Design review of a minibinder against a bacterial YtoQ family protein

Target sequence: MLGVEVSDFWGDHKSAKINGIRTRLLIDKADVVVVKFGEKYRQWNAAFDVGYASAKGKSIIVIHPKEYTHALKEVDAVAHVVTDSENNVIELLKYIIQ

Starting binder, 72 residues: MNKYFVKAKLIKIGEDYFVIDLEILNLETGEELPVFISVEGPKEEAIEEFKLYASELYEDVEIEIEIDEEEN

In silico complex, binder last:
């Protein structure tokens, strides 16, 4: 038995590489990047996407629960907008996209 | 009919699920919009939240979310 059945780590790692490449290509072509962090602690992959978008000079909007503000200080520092309200983001984007 | 088309994909990176937009098209002009949206969360919640954002952002939008069905 070889491949995914022997090591879930390696199967998961291959999927992450492919999805990571796709995400970075999509970020590259965007002007505005919106990343919503879920309610689970330690959202490292979402934070990485924000870091990549920041390095590429994108306008960044971040949505996360306010209880994670301390844990996400580095993310918040590079974001142009940080909020815990989806409605505020929707209003902002409607204004920008229109 | 519909003014915008949004194609998105449910992806997994490690233990995290994301719904990311692959393509946002203005169907009247044929031009792709320069916005990337990523919603992280539990599988069903990320899908529902993404649909909400897309429907609120784009008037008369058709949304297609690709889910890999080969995984059992």
């Amino acid at each position: 038995m070889l491949g995914v059945e022997v090591s879930d780590f390696w199967g998961d790692h291959k999927s992450a590489k492919i999805n990571g490449i796709r995400t970075r290509l999509l970020i590259d072509k965007a002007d505005v990047v919106v990343v919503k962090f879920g309610e689970k602690y330690r959202q490292w992959n979402a934070a990485f996407d924000v870091g990549y978008a920041s390095a590429k000079g994108k306008s960044i909007i971040v949505i996360h629960p306010k209880e994670y503000t301390h844990a996400l200080k580095e993310v918040d520092a590079v974001a142009h907008v940080v909020t815990d309200s989806e409605n505020n983001v929707i209003e902002l984007l409607k204004y920008i996209i229109q | 009919m519909n003014k915008y088309f949004v194609k998105a994909k449910l992806i997994k990176i490690g233990e995290d699920y994301f719904v990311i937009d692959l393509e946002i098209l203005n169907l009247e002009t044929g031009e792709e919009l320069p916005v990337f949206i990523s919603v992280e969360g539990p599988k069903e919640e990320a899908i529902e939240e993404f649909k909400l954002y897309a429907s609120e952002l784009y008037e008369d939008v058709e949304i297609e979310i690709e889910i890999d069905e080969e995984e059992n």

Every structure and binding outcome here is a prediction, with no experimental measurement behind it.

Predicted affinity for the binder variant Phe18→Gln + Leu22→Ile + Ile37→Met + Val39→Trp goes down sharply from the starting design, which remains the incumbent. In that design, binder Phe18 rests on target Asn45 and Ala46, while Ile37 and Val39, in the binder's third strand, lie against target Val34 and Lys36. Leu22 is peripheral. The variant cannot be placed reliably on the target, so there are no new contacts to compare. Losing an aromatic ring and crowding that strand are both plausible causes.

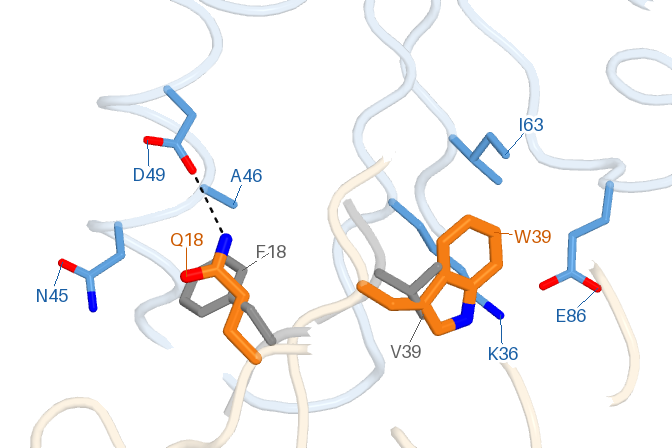
Val39→Trp and Phe18→Gln near target Lys36, Asn45 and Ala46, with old side chains in gray, new ones in orange and target residues in blue. Throughout, dashed lines are the polar contacts of just the one model drawn; the text counts only contacts that most of the models share.

The Ile13→His + Ile20→Leu + Tyr53→Asp + Glu56→Trp variant is classed as reducing predicted affinity and is dropped. Binder Tyr53 lies against target Glu86 and Ile90, whereas aspartate gives up that packing and brings a negative charge near Glu86, probably a poor trade. Binder His13 and Leu20 also lose packing on target Asn19 and Arg22, respectively. Trp56 keeps its predecessor's contact with target Ile90.

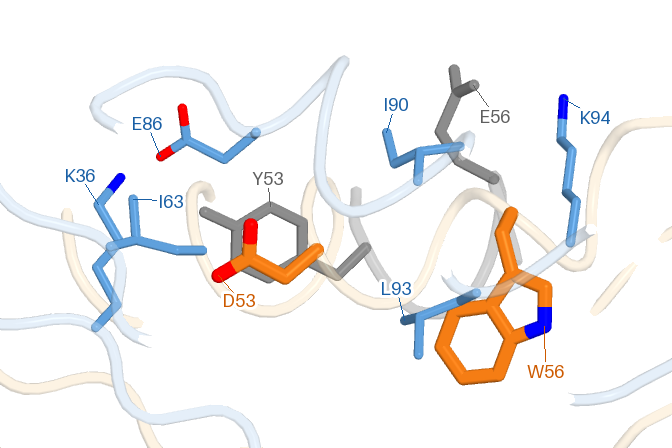
Tyr53→Asp and Glu56→Trp with target Glu86, Ile90 and Lys94.

The Pro34→Lys + Glu40→Asp variant is expected to gain affinity and becomes the incumbent. Binder Lys34 keeps the backbone pairing with target Asp31 and Val32 and adds a backbone hydrogen bond to Asp31. Unlike proline, lysine has a backbone NH to donate, which may suit a paired strand. Binder Asp40 loses the glutamate's hydrogen bonds to target Lys36 and Gly38 and makes only glancing contact here. The whole binder also shifts, so neither replacement can take sole credit.

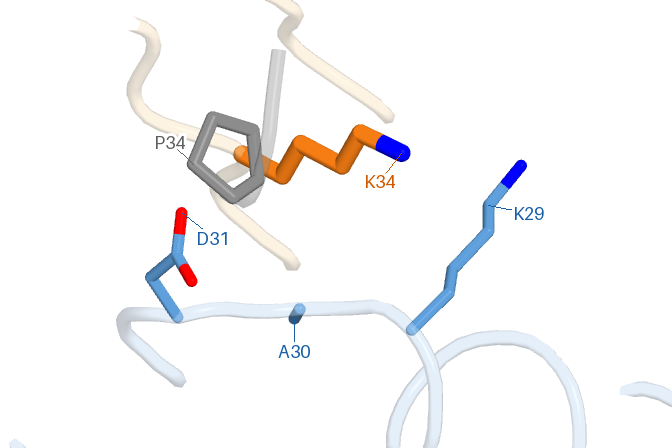
Pro34→Lys with target Lys29, Ala30 and Asp31.

Asp21→Pro + Lys34→Pro + Asp40→Glu + Glu49→Ile makes predicted binding much weaker than the incumbent's, leaving no dependable model of the complex. Besides undoing the previous step, it removes the acids behind two salt bridges, from binder Asp21 to target Lys29 and from binder Glu49 to target Lys36. A new proline in the binder's second strand may also disturb its fold.

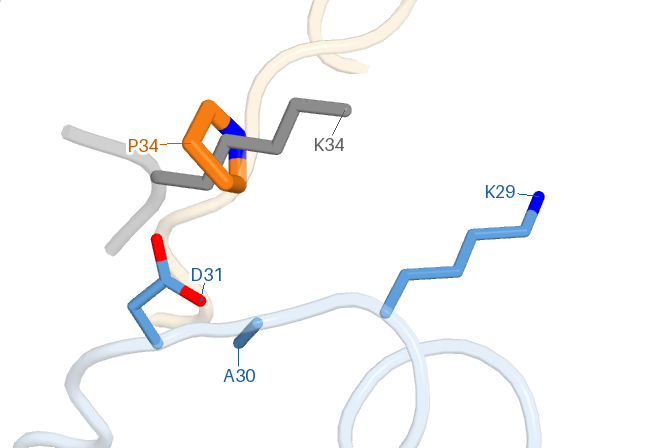
Lys34→Pro with target Lys29, Ala30 and Asp31.

Predicted affinity for the Glu31→Tyr + Lys34→Phe + Glu45→Asp + Leu57→Trp variant stays about the same, and the incumbent is kept. Binder Phe34 preserves the backbone bonds and adds packing on target Ala30 and Asp31, suggesting that this position does not need lysine's charge. Binder Asp45 gains a salt bridge to target Lys40, Trp57 trades target Ile90 for Leu93, and Tyr31 stays marginal. The added contacts bring no net benefit.

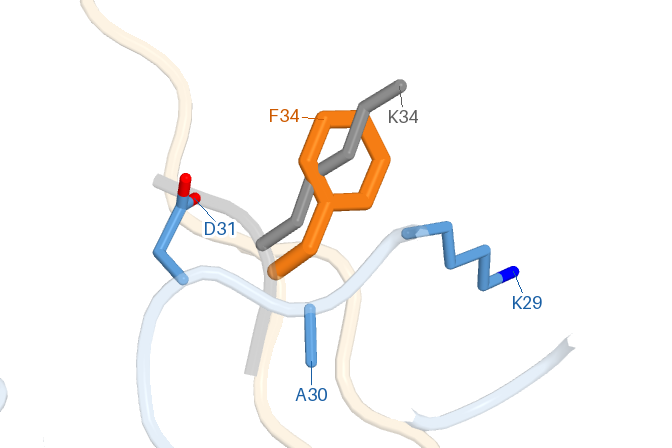
Lys34→Phe with target Lys29, Ala30 and Asp31.

The Ile13→Met + Leu33→Phe + Gly41→Ala + Tyr53→Phe variant is classed as enhancing predicted affinity, and all four replacements carry forward. Binder Phe33 keeps leucine's contacts with target Asp31, Ile96 and Ile97 and also reaches Val32, plausibly filling this mostly nonpolar patch better. Binder Met13 and Phe53 keep their predecessors' partners, and Ala41 only grazes the target. Elsewhere, binder Ser38 gains backbone pairing with target Lys36 and a hydrogen bond to Asp49. In this new incumbent, binder Asp40 forms a salt bridge with target Lys40 and hydrogen bonds to Asn45 and Ala46.

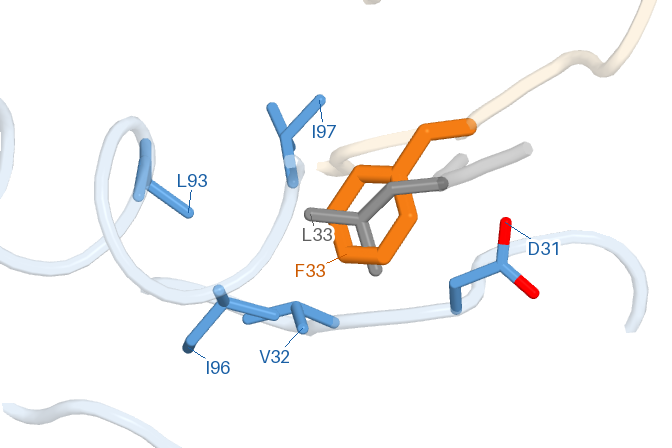
Leu33→Phe with target Asp31, Val32, Ile96 and Ile97.

The Tyr4→Trp + Ser38→Ala + Asp40→Glu + Glu49→Ile variant is expected to lose affinity relative to the incumbent. Binder Ala38 lacks the hydroxyl that bonds to target Asp49. Glu40, one carbon longer than aspartate, contacts target Gly38 and Gln43 but gives up Lys40, Asn45 and Ala46. Binder Ile49 cannot form the salt bridge to target Lys36, while Trp4 simply stays on target Ile97. The lost polar contacts are the likely cost.

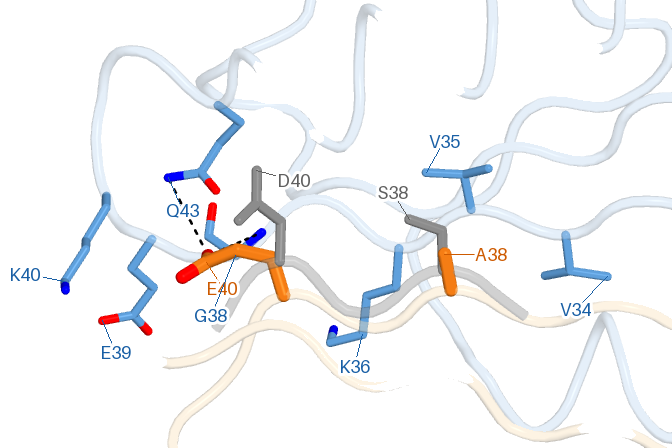
Asp40→Glu and Ser38→Ala with target Val35, Lys36, Gly38 and Lys40.

Asp21→Phe + Ala41→Asp + Glu45→Gln + Glu66→Asp makes predicted binding weaker and is set aside. The shorter acid at binder position 66 loses a salt bridge to target Arg22, but Asp41 gains one to target Lys36 and Phe21 gains packing on target Leu26. Binder Gln45 remains peripheral. These mixed changes do not clearly explain the decline.

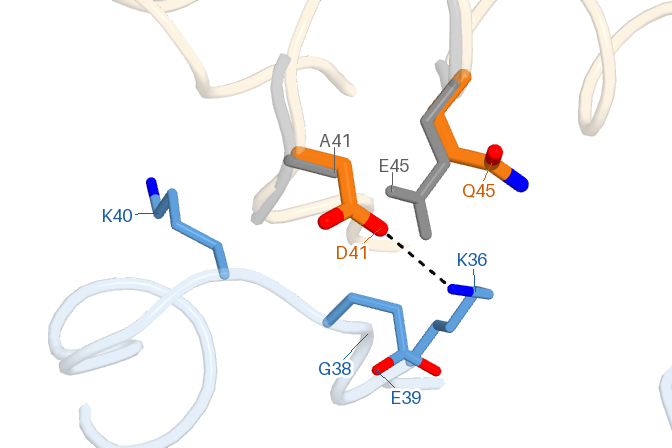
Ala41→Asp and Glu45→Gln with target Lys36, Gly38 and Lys40.

Predicted affinity for the Glu15→Ala + Ile24→Leu + Phe36→Gly + Glu56→Arg variant goes down steeply against the incumbent. Binder Gly36 keeps its backbone bonds but leaves the ring's contacts with target Thr23, Leu26, Ile27 and Val33 unfilled, and glycine's flexibility may loosen the strand. Binder Arg56 brings a positive charge near target Lys94, Leu24 withdraws from target Ile97, and Ala15 loses only a faint contact. Binder Asp40 also loses its hydrogen bonds to target Asn45, so several causes are possible.

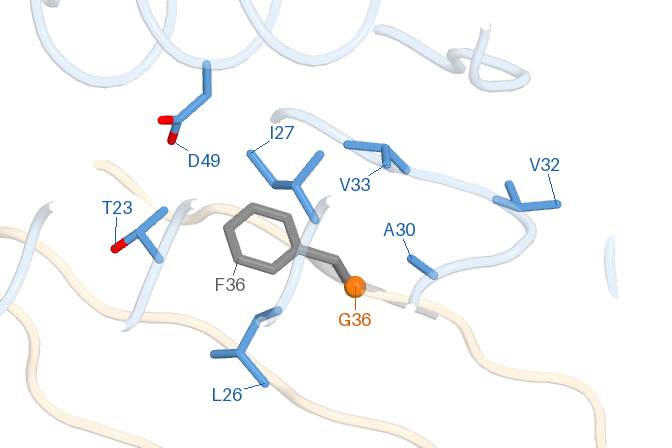
Phe36→Gly with target Thr23, Leu26, Ile27 and Val33.

The Tyr4→Trp + Asp40→Trp + Ala41→Trp + Glu49→His variant is classed as strongly reducing predicted affinity and is not kept. Binder Trp40 lies against target Arg42, Asn45 and Ala46 without aspartate's salt bridge or hydrogen bonds. Binder Trp41 meets target Lys36, but His49 loses the salt bridge to that residue. Trp4 adds a hydrogen bond to the backbone of target Ile97. Aromatic bulk seems a poor substitute for acids beside the two target lysines.

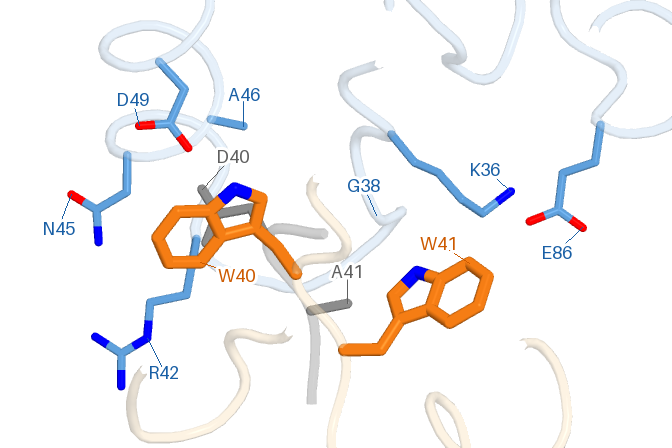
Asp40→Trp and Ala41→Trp with target Lys36, Arg42, Asn45 and Ala46.

The Lys34→Arg + Leu52→Ile + Phe53→His + Glu56→Tyr variant is expected to lose affinity, leaving the incumbent in place. Binder Arg34 keeps the strand pairing but sets its charge close to target Lys29. Binder Ile52 loses target Ile90, and the more polar His53 only brushes Glu86, Val89 and Ile90, where phenylalanine sits snugly. Tyr56 preserves the old contacts. Thinner coverage of this target helix probably contributes.

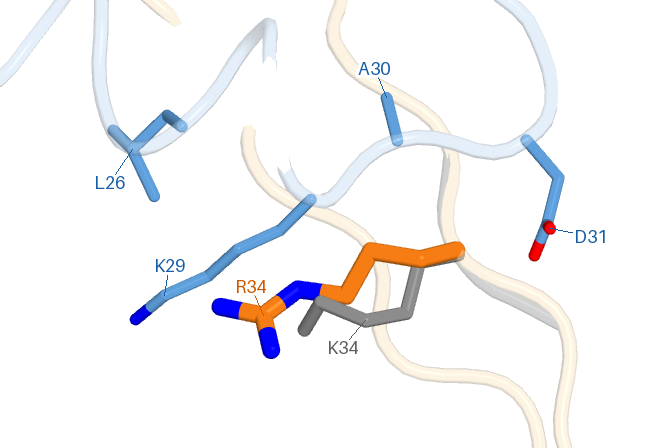
Lys34→Arg with target Leu26, Lys29 and Asp31.

Phe36→Asn + Asp40→Tyr makes predicted binding far weaker than the incumbent's. Binder Asn36 retains backbone pairing, but its polar amide faces a largely nonpolar patch and packs only against target Leu26. Binder Tyr40 finds a hydrogen bond to target Asp49 while losing the salt bridge to Lys40 and the bonds to Asn45 and Ala46. Either mismatch could account for the fall.

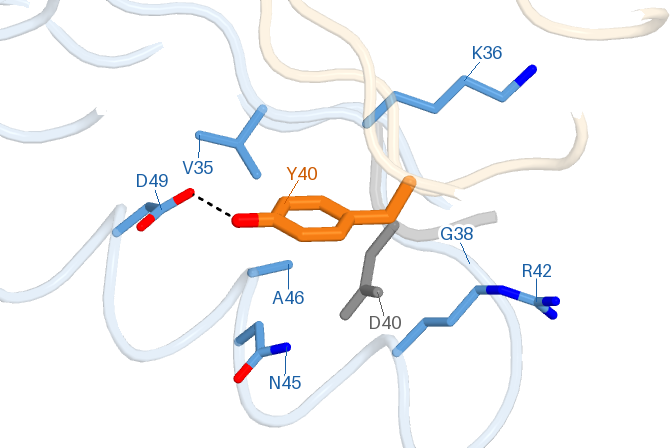
Asp40→Tyr with target Arg42, Asn45, Ala46 and Asp49.

Predicted affinity for the Met13→Ile + Phe33→Leu + Asp40→Glu + Glu56→Asn variant goes down by a wide margin, and the incumbent holds. Binder Ile13 loses target Arg22, Leu33 loses target Val32, and Asn56 sits only loosely near target Ile90. Binder Glu40 keeps just target Asn45 from aspartate's network, while Ser38 loses its bonds to target Lys36 and Asp49. This again suggests that position 40 needs the right length as well as the right charge.

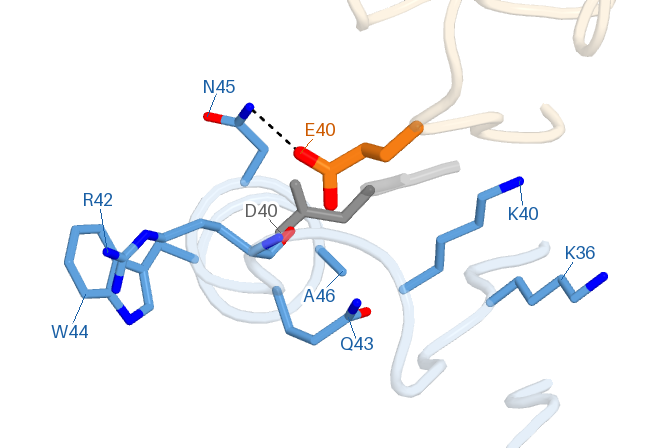
Asp40→Glu with target Lys40, Gln43, Asn45 and Ala46.

The Met13→Ile + Ile24→Phe + Phe53→Leu + Glu66→Asp variant is classed as greatly reducing predicted affinity and is dropped. Target Arg22 loses both the packing from binder Met13 and the salt bridge from Glu66. Binder Leu53 touches only target Ile90, giving up Glu86 and Val89, while Phe24 stays on target Ile97. The three side chains with less reach probably leave two target helices poorly covered.

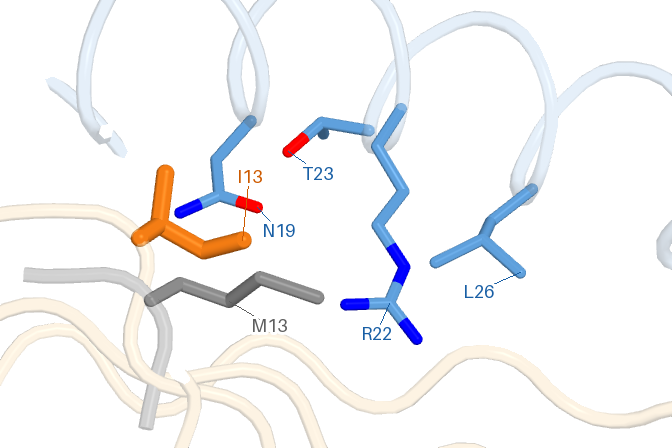
Met13→Ile with target Asn19, Arg22 and Thr23.

The Glu49→Lys + Phe53→Tyr variant is expected to lose affinity against the incumbent. Binder Lys49 turns a like-charge approach to target Glu86 into a salt bridge, but sacrifices the bridge to target Lys36. Binder Tyr53 loses target Val89, and Ser38 loses its hydrogen bond to target Asp49. Relieving one repulsion apparently does not make up for these losses.

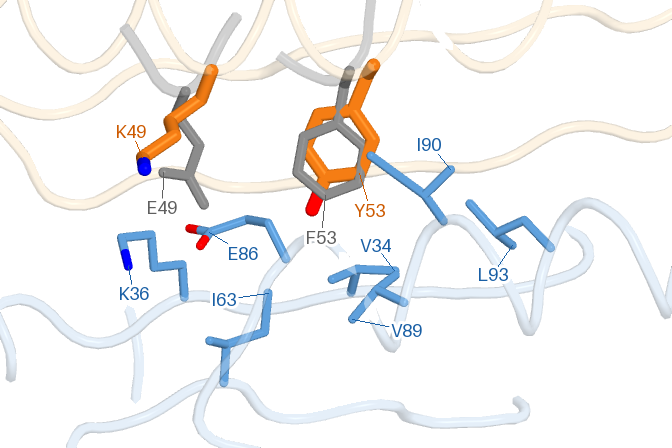
Phe53→Tyr and Glu49→Lys with target Lys36, Glu86, Val89 and Ile90.

Phe36→Ala + Glu56→Asn + Tyr58→Val + Glu71→Asn makes predicted binding stronger, and this variant becomes the incumbent. Binder Ala36 gives up the ring's packing but preserves backbone pairing with target Val32 and Val34. Asn56 packs on target Ile90, while Val58 and Asn71 are marginal. New packing appears elsewhere, with binder Asp21 on target Leu26, Val39 on target Lys36 and Leu57 on target Ile97. A small nonpolar residue that is less flexible than glycine may let the binder settle better, though the contacts do not establish the cause. Losing the ring therefore seems insufficient to explain the glycine and asparagine results at position 36.

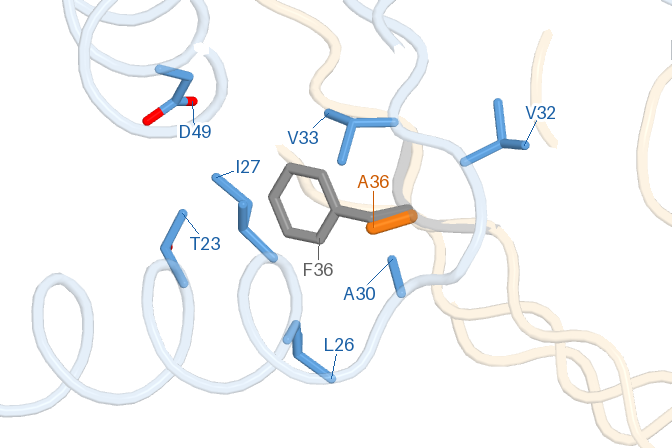
Phe36→Ala with target Thr23, Leu26, Ile27 and Val32.

Predicted affinity for the Glu15→Lys + Ala36→Arg + Ala41→Tyr + Leu57→Phe variant goes down sharply from the new incumbent. Binder Arg36 forms a salt bridge to target Asp49 but lies against nonpolar Leu26 and Ile27, where burying a charge may be costly. Binder Phe57 trades target Ile90, Leu93 and Ile97 for Lys94 alone. Tyr41 gains a hydrogen bond to target Lys36, while binder Lys15 and Asp16 lose touch with target Lys40.

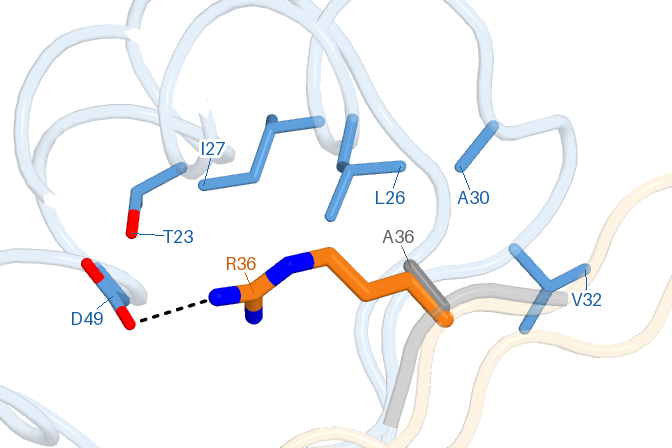
Ala36→Arg with target Leu26, Ile27 and Asp49.

The Tyr4→Phe + Met13→Glu + Glu15→Asp + Tyr17→His variant is classed as reducing predicted affinity and is not kept. Binder Glu13 gains a salt bridge to target Arg22 and a hydrogen bond to Thr23, His17 keeps tyrosine's contacts with target Asn45 and Asp49, and Phe4 packs on target Ile97. However, binder Asp15, Asp16 and Asp40 lose contact or salt bridging with target Lys40, which may outweigh those gains.

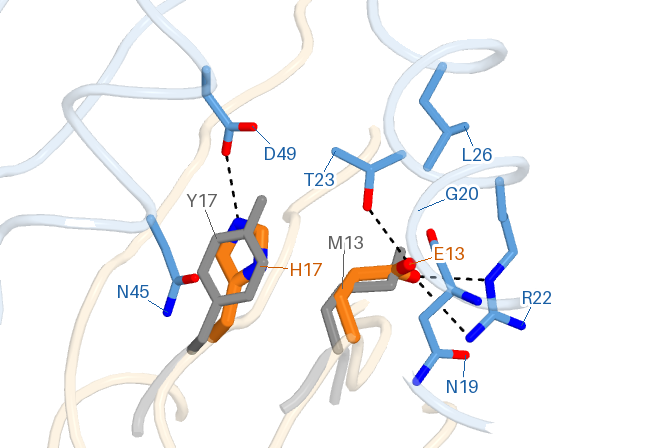
Met13→Glu and Tyr17→His with target Arg22, Thr23, Asn45 and Asp49.

The best design overall carries Ile13→Met + Leu33→Phe + Pro34→Lys + Phe36→Ala + Glu40→Asp + Gly41→Ala + Tyr53→Phe + Glu56→Asn + Tyr58→Val + Glu71→Asn. Its interface is modelled with confidence, and its predicted binding is far stronger than the starting design's.

Final sequence: MNKYFVKAKLIKMGEDYFVIDLEILNLETGEEFKVAISVDAPKEEAIEEFKLFASNLVEDVEIEIEIDEENN

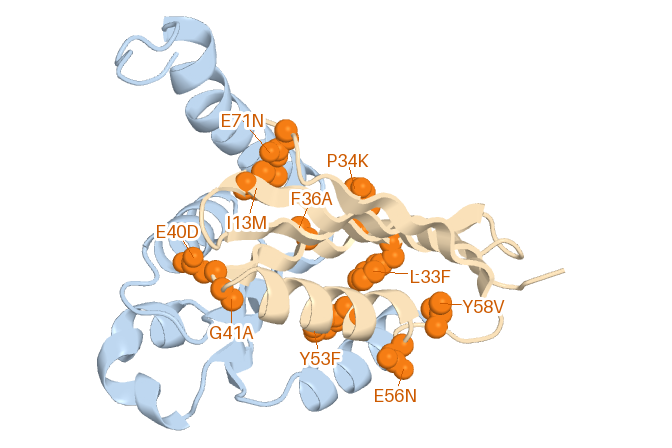
The final complex, with the target in pale blue, the binder in pale orange and side chains that differ from the start as orange spheres.

The predictions favor a binder whose strand pairs, through positions 34, 36, 38 and 40, with the target backbone from Asp31 to Gly38. Since no replacement is tested alone, the side-chain preferences are inferences. Binder position 34 suits lysine and appears to tolerate phenylalanine, while position 36 does best with alanine and also accommodates phenylalanine. Binder Ser38 supplies a hydroxyl to target Asp49, and the short acid Asp40 engages target Lys40, Asn45 and Ala46. Every variant that removes binder Glu49, beside target Lys36, fares worse.

Around that strand, the predictions favor nonpolar coverage: binder Phe33 on target Val32, Ile96 and Ile97, binder Leu52, Phe53 and Leu57 along the target helix from Glu86 to Ile97, and binder Met13 on target Asn19 and Arg22. They disfavor proline in the binder's strands, glycine or polar residues at 36, longer or aromatic residues at 40, and smaller or more polar residues at 53. A new salt bridge is not expected to help when it comes at the expense of established contacts.